# Side-chain recognition between a minibinder and a NUDIX hydrolase

The starting design was a 65-residue helical minibinder directed at a NUDIX hydrolase from an unclassified Acutalibacter. All structures and effects described here came from computation, not from experiment.

Target sequence: MDILFDTAEWKFSYRVAAIVIKDGKLLLQKPEDDDGFAFIGGHVAFGETGAQALTREFQEELGLKLQVGSLAAVGEIRFLWGKPCQQIGLYYRAELPGIEPWEGPRFGWDEVGGQRTDLGFYWVPVEAIRQGTVKIYPPQLLGNLEKKELVHFVYNELE

Starting binder: MLLDDPADRAIIKRDAIKIIGDSHNGTEFIAKLKVYYARHVDPSTPEQELLRFGARLHRRITRRF

The predicted pose of the binder on its target:
Amino acid sequence: MDILFDTAEWKFSYRVAAIVIKDGKLLLQKPEDDDGFAFIGGHVAFGETGAQALTREFQEELGLKLQVGSLAAVGEIRFLWGKPCQQIGLYYRAELPGIEPWEGPRFGWDEVGGQRTDLGFYWVPVEAIRQGTVKIYPPQLLGNLEKKELVHFVYNELE
Amino acid sequence: MLLDDPADRAIIKRDAIKIIGDSHNGTEFIAKLKVYYARHVDPSTPEQELLRFGARLHRRITRRF
Repeated sequence: MDILFDTAEWKFSYRVAAIVIKDGKLLLQKPEDDDGFAFIGGHVAFGETGAQALTREFQEELGLKLQVGSLAAVGEIRFLWGKPCQQIGLYYRAELPGIEPWEGPRFGWDEVGGQRTDLGFYWVPVEAIRQGTVKIYPPQLLGNLEKKELVHFVYNELE
Repeated sequence: MLLDDPADRAIIKRDAIKIIGDSHNGTEFIAKLKVYYARHVDPSTPEQELLRFGARLHRRITRRF
């Protein structure tokens, strides 16, 4: 069971995502019709660590065995999930041994209440992100991709 | 309302976003969106078009972070 729940006025979300870089490219996801890319991951379930959740999500969504490394960032995120959502996000450096960046999207299955949606997985040149020709979410992680120390950030879309 | 009409589409999007916030999960969201369809959307818009529209909107909101 995902650590994702509602109160009357707020959602709480506990999410993990991976920072996977190879050959100057960052592995990202993009839902159908979105204008930017997000880091690949999912919600932490009760009884698992963040690293366990992230490994599980990569197996489920991509069929790939992720090697999870150090925690790179902790985000305190507030955004509108149709109502206010407060999220703790953990961002791990990770690797996919033996996997080379692929061209174009690799499509995985995603769904909402039995309705299929397309979720694309892309290797995006880091330089395109730095030049601003490609958006990422959260935008703060661009400055943290190559840092060695753990960083903390606040991202608030509600104010 | 008609999903192909720009003014109606804006209203439907606003209402769907509210339903996303009022729903615990995707299953509940789709169930509520079906009720919304029966009450507010002209049958010349197939139900599956509305449900697909809603699912895409849900994932744009929920997969960014």

The binder's third helix supplied most of the interface. Its arginines R56, R59, R63 and R64 formed salt bridges with the target's acidic 32–35 loop, E61 and D110, while the terminal F65 lay among target I77, F79, Y137, P138 and Y155. The first two helices reached target W81 and V112, respectively.

Each design was compared with the baseline, the best sequence up to that point. Substitutions always refer to the binder.

## 1. I20F/R59K

I20, in the first helix, rested against target W81, and R59 engaged target D110, E111 and V112. The pair was predicted to be deleterious. Both replacements kept those contacts, but binder S23 and H24 lost hydrogen bonds to target K11 and D6. The bulkier phenylalanine may have displaced that nearby loop.

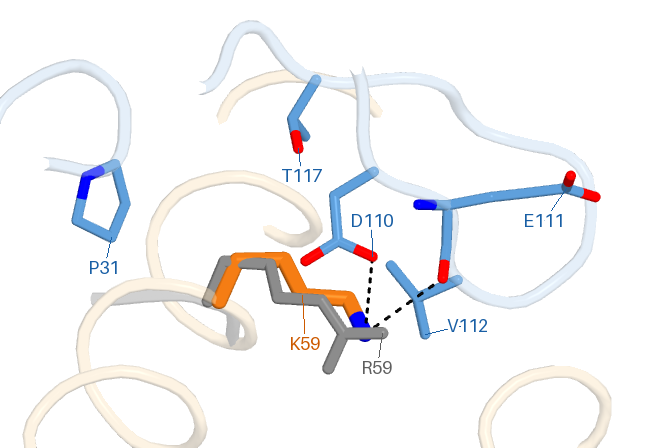
R59K near target D110, E111 and V112, with the old side chain gray, the new one orange and target residues blue. Throughout, dashed lines are the polar contacts of just the one model drawn; the text goes by what most predictions agree on, which may be fewer bonds.

## 2. R56M/R64E

R56 formed salt bridges with target E32 and D33, and R64 with D34 and D35. The modelled interface deteriorated severely, and no reliable binding arrangement emerged. Removing two positive charges and adding a negative one probably suited this acidic loop poorly.

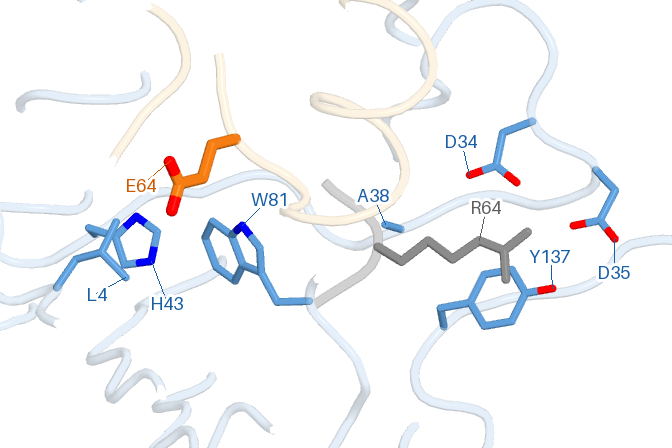
R64E laid onto the baseline pose, near target D34, D35 and Y137.

## 3. R56W/F65H

R56 faced the acidic loop, while F65 occupied the largely aromatic target pocket. This design was predicted to bind more weakly. W56 and H65 hydrogen-bonded to target D118 and E157, respectively, but the salt bridges at 56 disappeared, as did packing against target Y137 and P138 at 65. The new polar contacts apparently did not compensate.

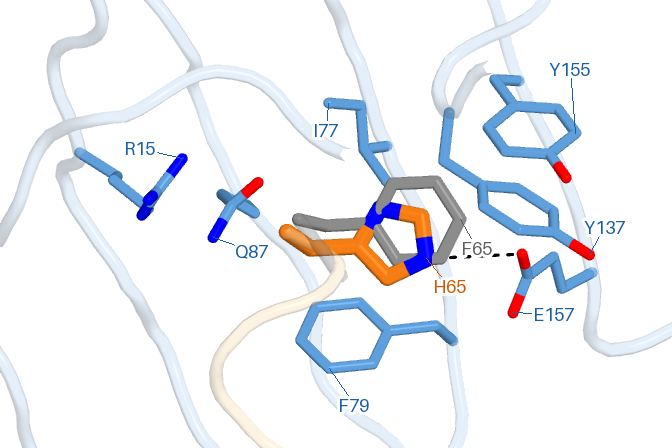
F65H among target I77, F79, Y137, Y155 and E157.

## 4. H58W/F65D

H58, in the third helix, lay against target V112, and F65 filled its pocket. The substitutions were expected to reduce affinity sharply. W58 contacted target W81 instead, while D65 lost the ring's packing and approached target E157. An emptied pocket and charge repulsion were plausible causes.

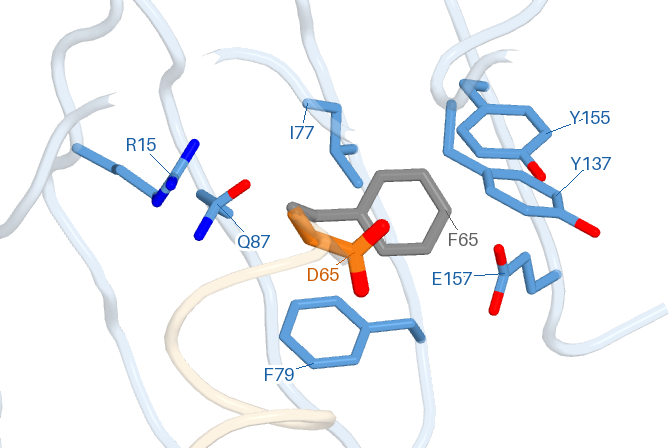
F65D near target I77, F79, Y155 and E157.

## 5. T27H/F65D

T27, in the second helix, only grazed target G113, whereas F65 was extensively enclosed. The combination was predicted to be strongly deleterious, and the binder's placement became uncertain. This second result with D65 suggested that a carboxylate suited the pocket badly, although the substitution was never tested alone.

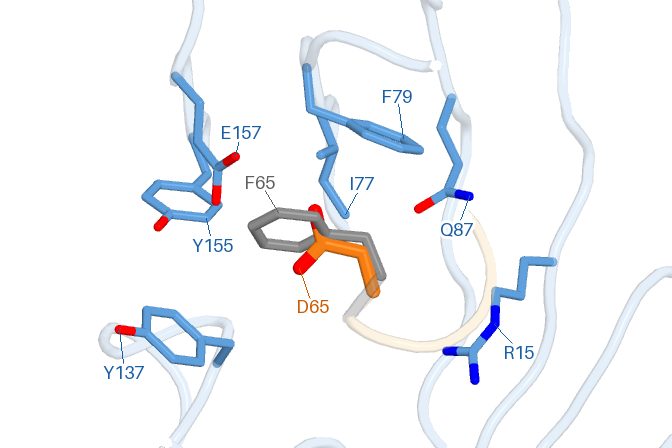
F65D with target R15, I77, F79, Y137 and E157.

## 6. R60N/F65W

R60 lay along target D33 and D34, and F65 sat in the aromatic pocket. The changes were predicted to weaken binding. W65 retained the pocket contacts and hydrogen-bonded to target E157, but N60 made only glancing contact, and binder I30 and Q48 disengaged from target Q115. Either the shorter side chain at 60 or the larger ring could have been responsible.

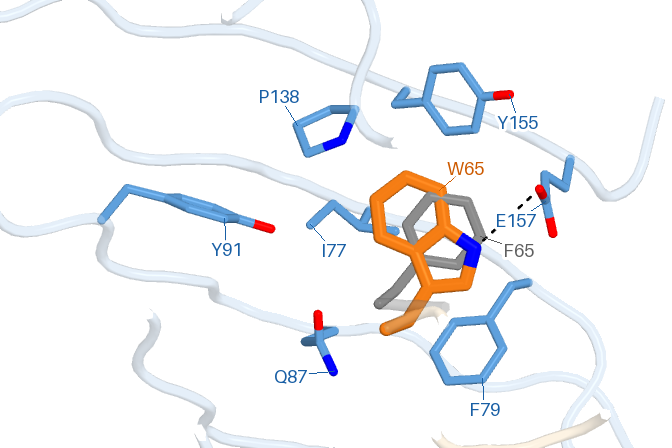
F65W among target I77, F79, P138, Y155 and E157.

## 7. H24L/F65Y

H24, in a loop, hydrogen-bonded to target D6, while F65 provided nonpolar packing. The pair was predicted to be neutral. L24 gave up its hydrogen bond, whereas Y65 preserved the packing and added hydrogen bonds to target Q87, Y91 and E157. Gain and loss may have cancelled, and the baseline was retained.

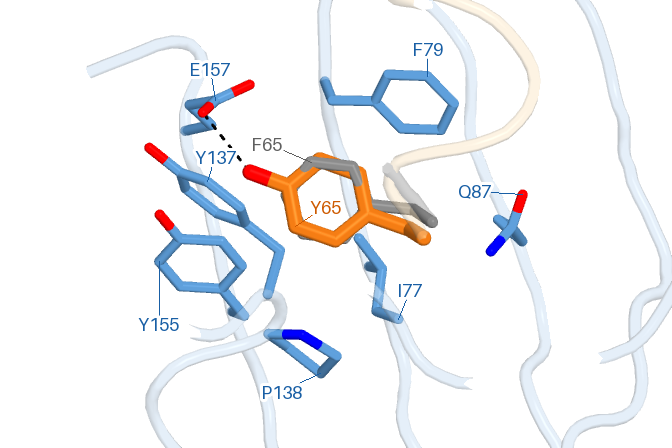
F65Y among target F79, Q87, Y137, Y155 and E157.

## 8. T27I/R60I

T27 skimmed target G113, and R60 lay against D33 and D34 without forming a salt bridge. The modelled interface improved, making this the new baseline. I27 had no persistent target contact, but I60 kept both neighbours and added target P31. A branched hydrocarbon probably suited the proline ring, although both substitutions could have contributed. Elsewhere, binder I30 lost its packing and R59 paired with target D118.

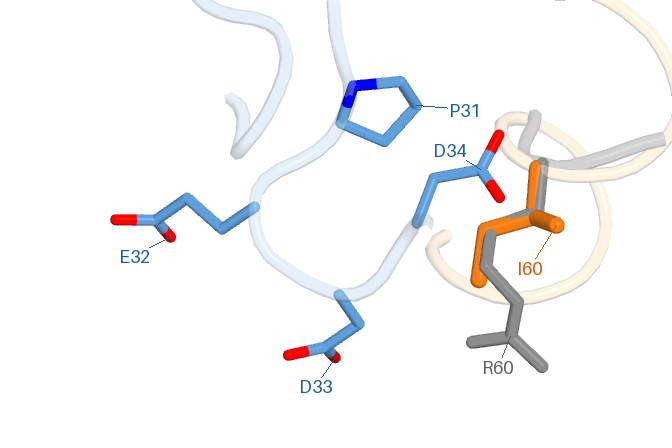
R60I beside target P31, E32, D33 and D34.

## 9. R59T/T62S

R59 now formed a salt bridge with target D118, and T62 touched W81. This design was predicted to bind more tightly and was carried forward. T59 settled against target P31 and D110 and hydrogen-bonded to D110 and T117. S62 stayed on W81, and binder I30 regained its packing. The shorter side chains may have let the helix seat more snugly.

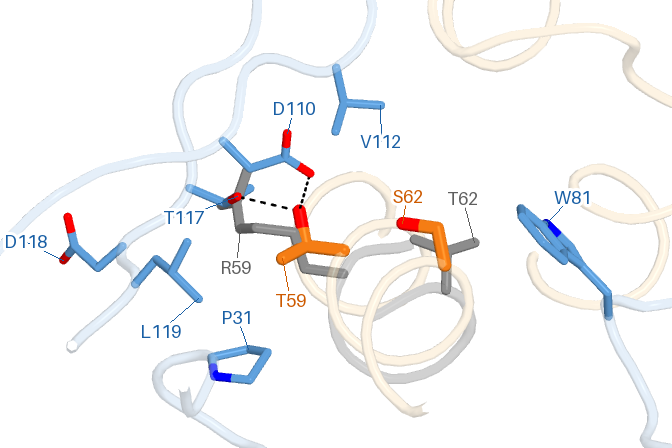
R59T and T62S near target P31, W81, D110 and T117.

## 10. A55Q/R56M

A55 fitted against target V112 and Q115, while R56 paired with D33 and touched T117. A large loss of affinity was predicted. The binder shifted, and neither new residue held a lasting contact. Crowding at 55, the missing charge at 56, or both could have dislodged the helix.

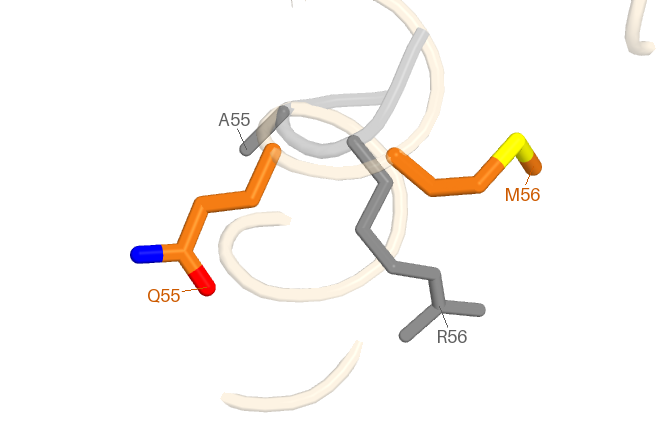
A55Q and R56M, with the old binder laid onto the new pose and no target residue close enough to be drawn.

## 11. G21E/F65Y

G21, in the first helix, lay close to target D6, K11 and W81–K83, and F65 occupied its pocket. The modelled interface deteriorated markedly. Y65 kept the pocket contacts, but the binder moved and lost its hydrogen bonds to target D6 and K11. Because tyrosine had appeared tolerable in design 7, a lack of room for glutamate was the likelier cause.

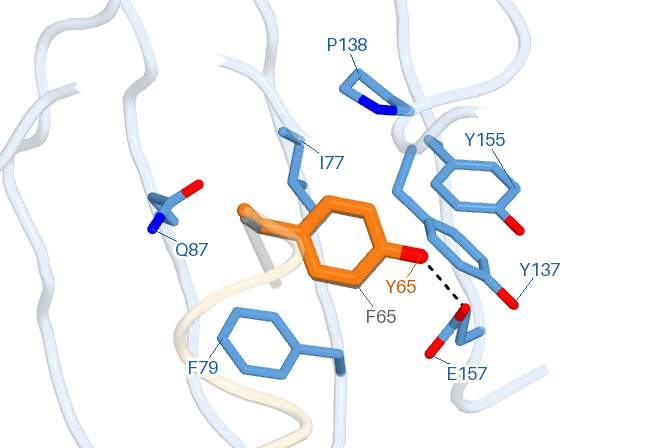
F65Y with target I77, F79, Q87, Y137 and E157.

## 12. G21K/F65W

G21 brought the binder backbone near the target's W81 loop, while F65 lay among the aromatic residues. These substitutions were predicted to weaken binding greatly, and no dependable pose was found. With both charges faring badly at 21, size seemed the common problem, although W65 may have contributed.

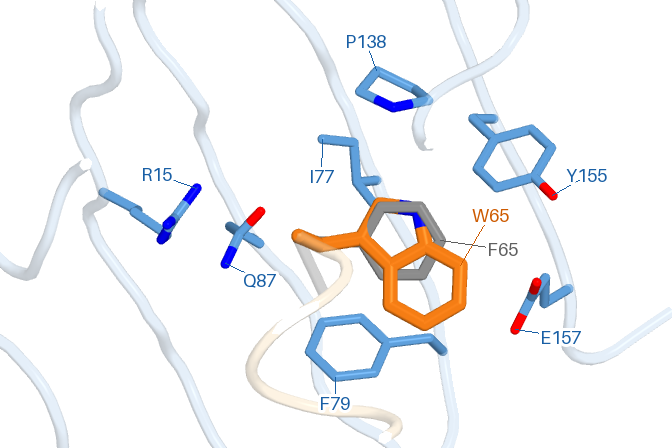
F65W near target R15, I77, F79, Y155 and E157.

## 13. R56F/I61M

R56 paired with target D33, and I61, further along the helix, rested on W81. The design was predicted to bind far more weakly and could not be positioned with confidence. Phenylalanine could not replace the salt bridge, a likely cost, but the effect of methionine remained unresolved.

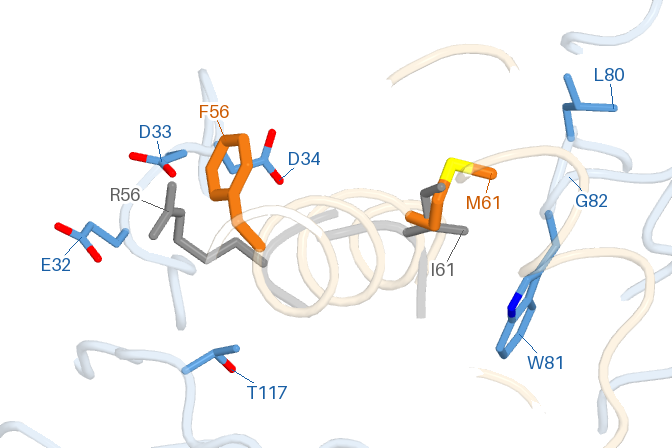
R56F and I61M laid onto the baseline pose, near target D33, W81 and T117.

## 14. V35A/I60R

V35, in the second helix, had no regular target contact, whereas I60 touched target P31, D33 and D34. The pair was expected to reduce affinity. The restored arginine lost P31 and again formed no salt bridge. This supported a nonpolar preference at 60, though A35 might have affected the binder's own fold.

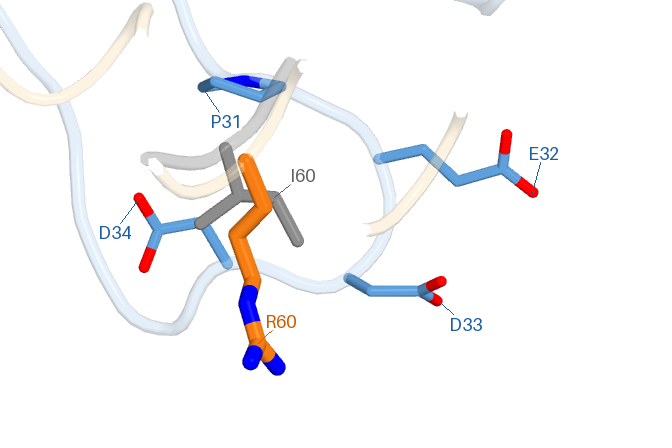
I60R beside target P31, D33 and D34.

## 15. R52V/R56N

R52, in the third helix, brushed target Q115, and R56 bridged to D33. The changes were predicted to be highly deleterious, leaving the mode of binding undefined. Asparagine lacks arginine's reach and charge, and removing two positive charges probably lessened attraction to the acidic surface.

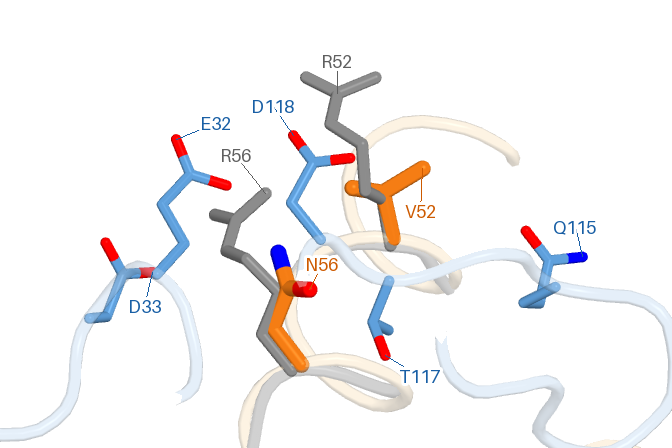
R52V and R56N laid onto the baseline pose, near target D33, Q115 and T117.

## 16. N25D/H58Y

N25, in a loop, made no sustained target contact, and H58 leaned on target V112. The substitutions were predicted to strengthen binding and were retained. D25 remained unengaged, while Y58 stayed against V112. Binder I20 regained target W81, and the S62 backbone hydrogen-bonded to target R15. Tyrosine may have covered the valine better, but the contacts did not settle which substitution mattered.

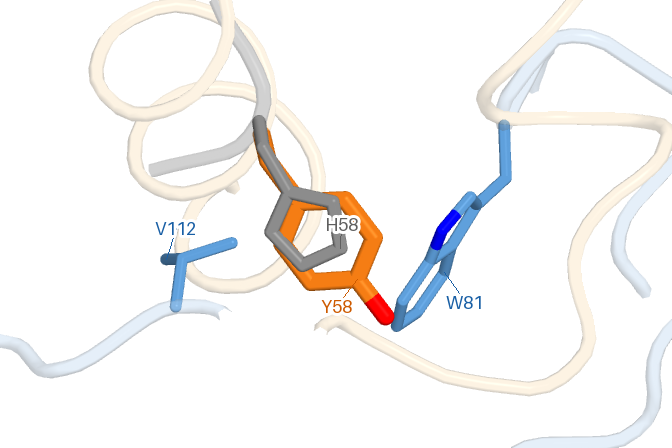
H58Y near target W81 and V112.

## What the predictions favor

Design 16 was the best overall, combining N25D, T27I, H58Y, R59T, R60I and T62S. Its confidently modelled interface was predicted to be far better than the starting one.

Final binder: MLLDDPADRAIIKRDAIKIIGDSHDGIEFIAKLKVYYARHVDPSTPEQELLRFGARLYTIISRRF

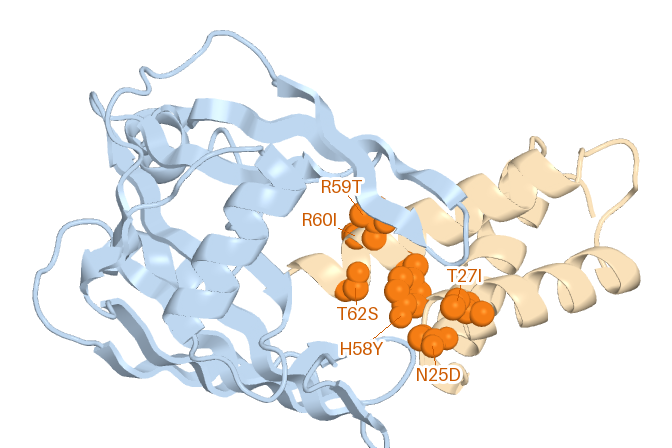
The final complex, with the target pale blue, the binder pale orange and the substituted side chains as orange spheres.

The predictions favor a third helix that mixes charge with close packing. Arginines at binder positions 56, 63 and 64 meet target D33, E61/D110 and D34, respectively. Position 59 suits a small hydrogen-bonding residue such as threonine, 60 a branched nonpolar residue against target P31, and 65 phenylalanine or perhaps tyrosine in the aromatic pocket. Binder I30, A55 and Y58 cover target V112, while I20, I61 and S62 rest against target W81.

The models disfavor replacing R56, enlarging G21 or A55, and placing an acidic residue at 64 or 65. Since every substitution was tested with a partner, these single-position preferences remain inferences.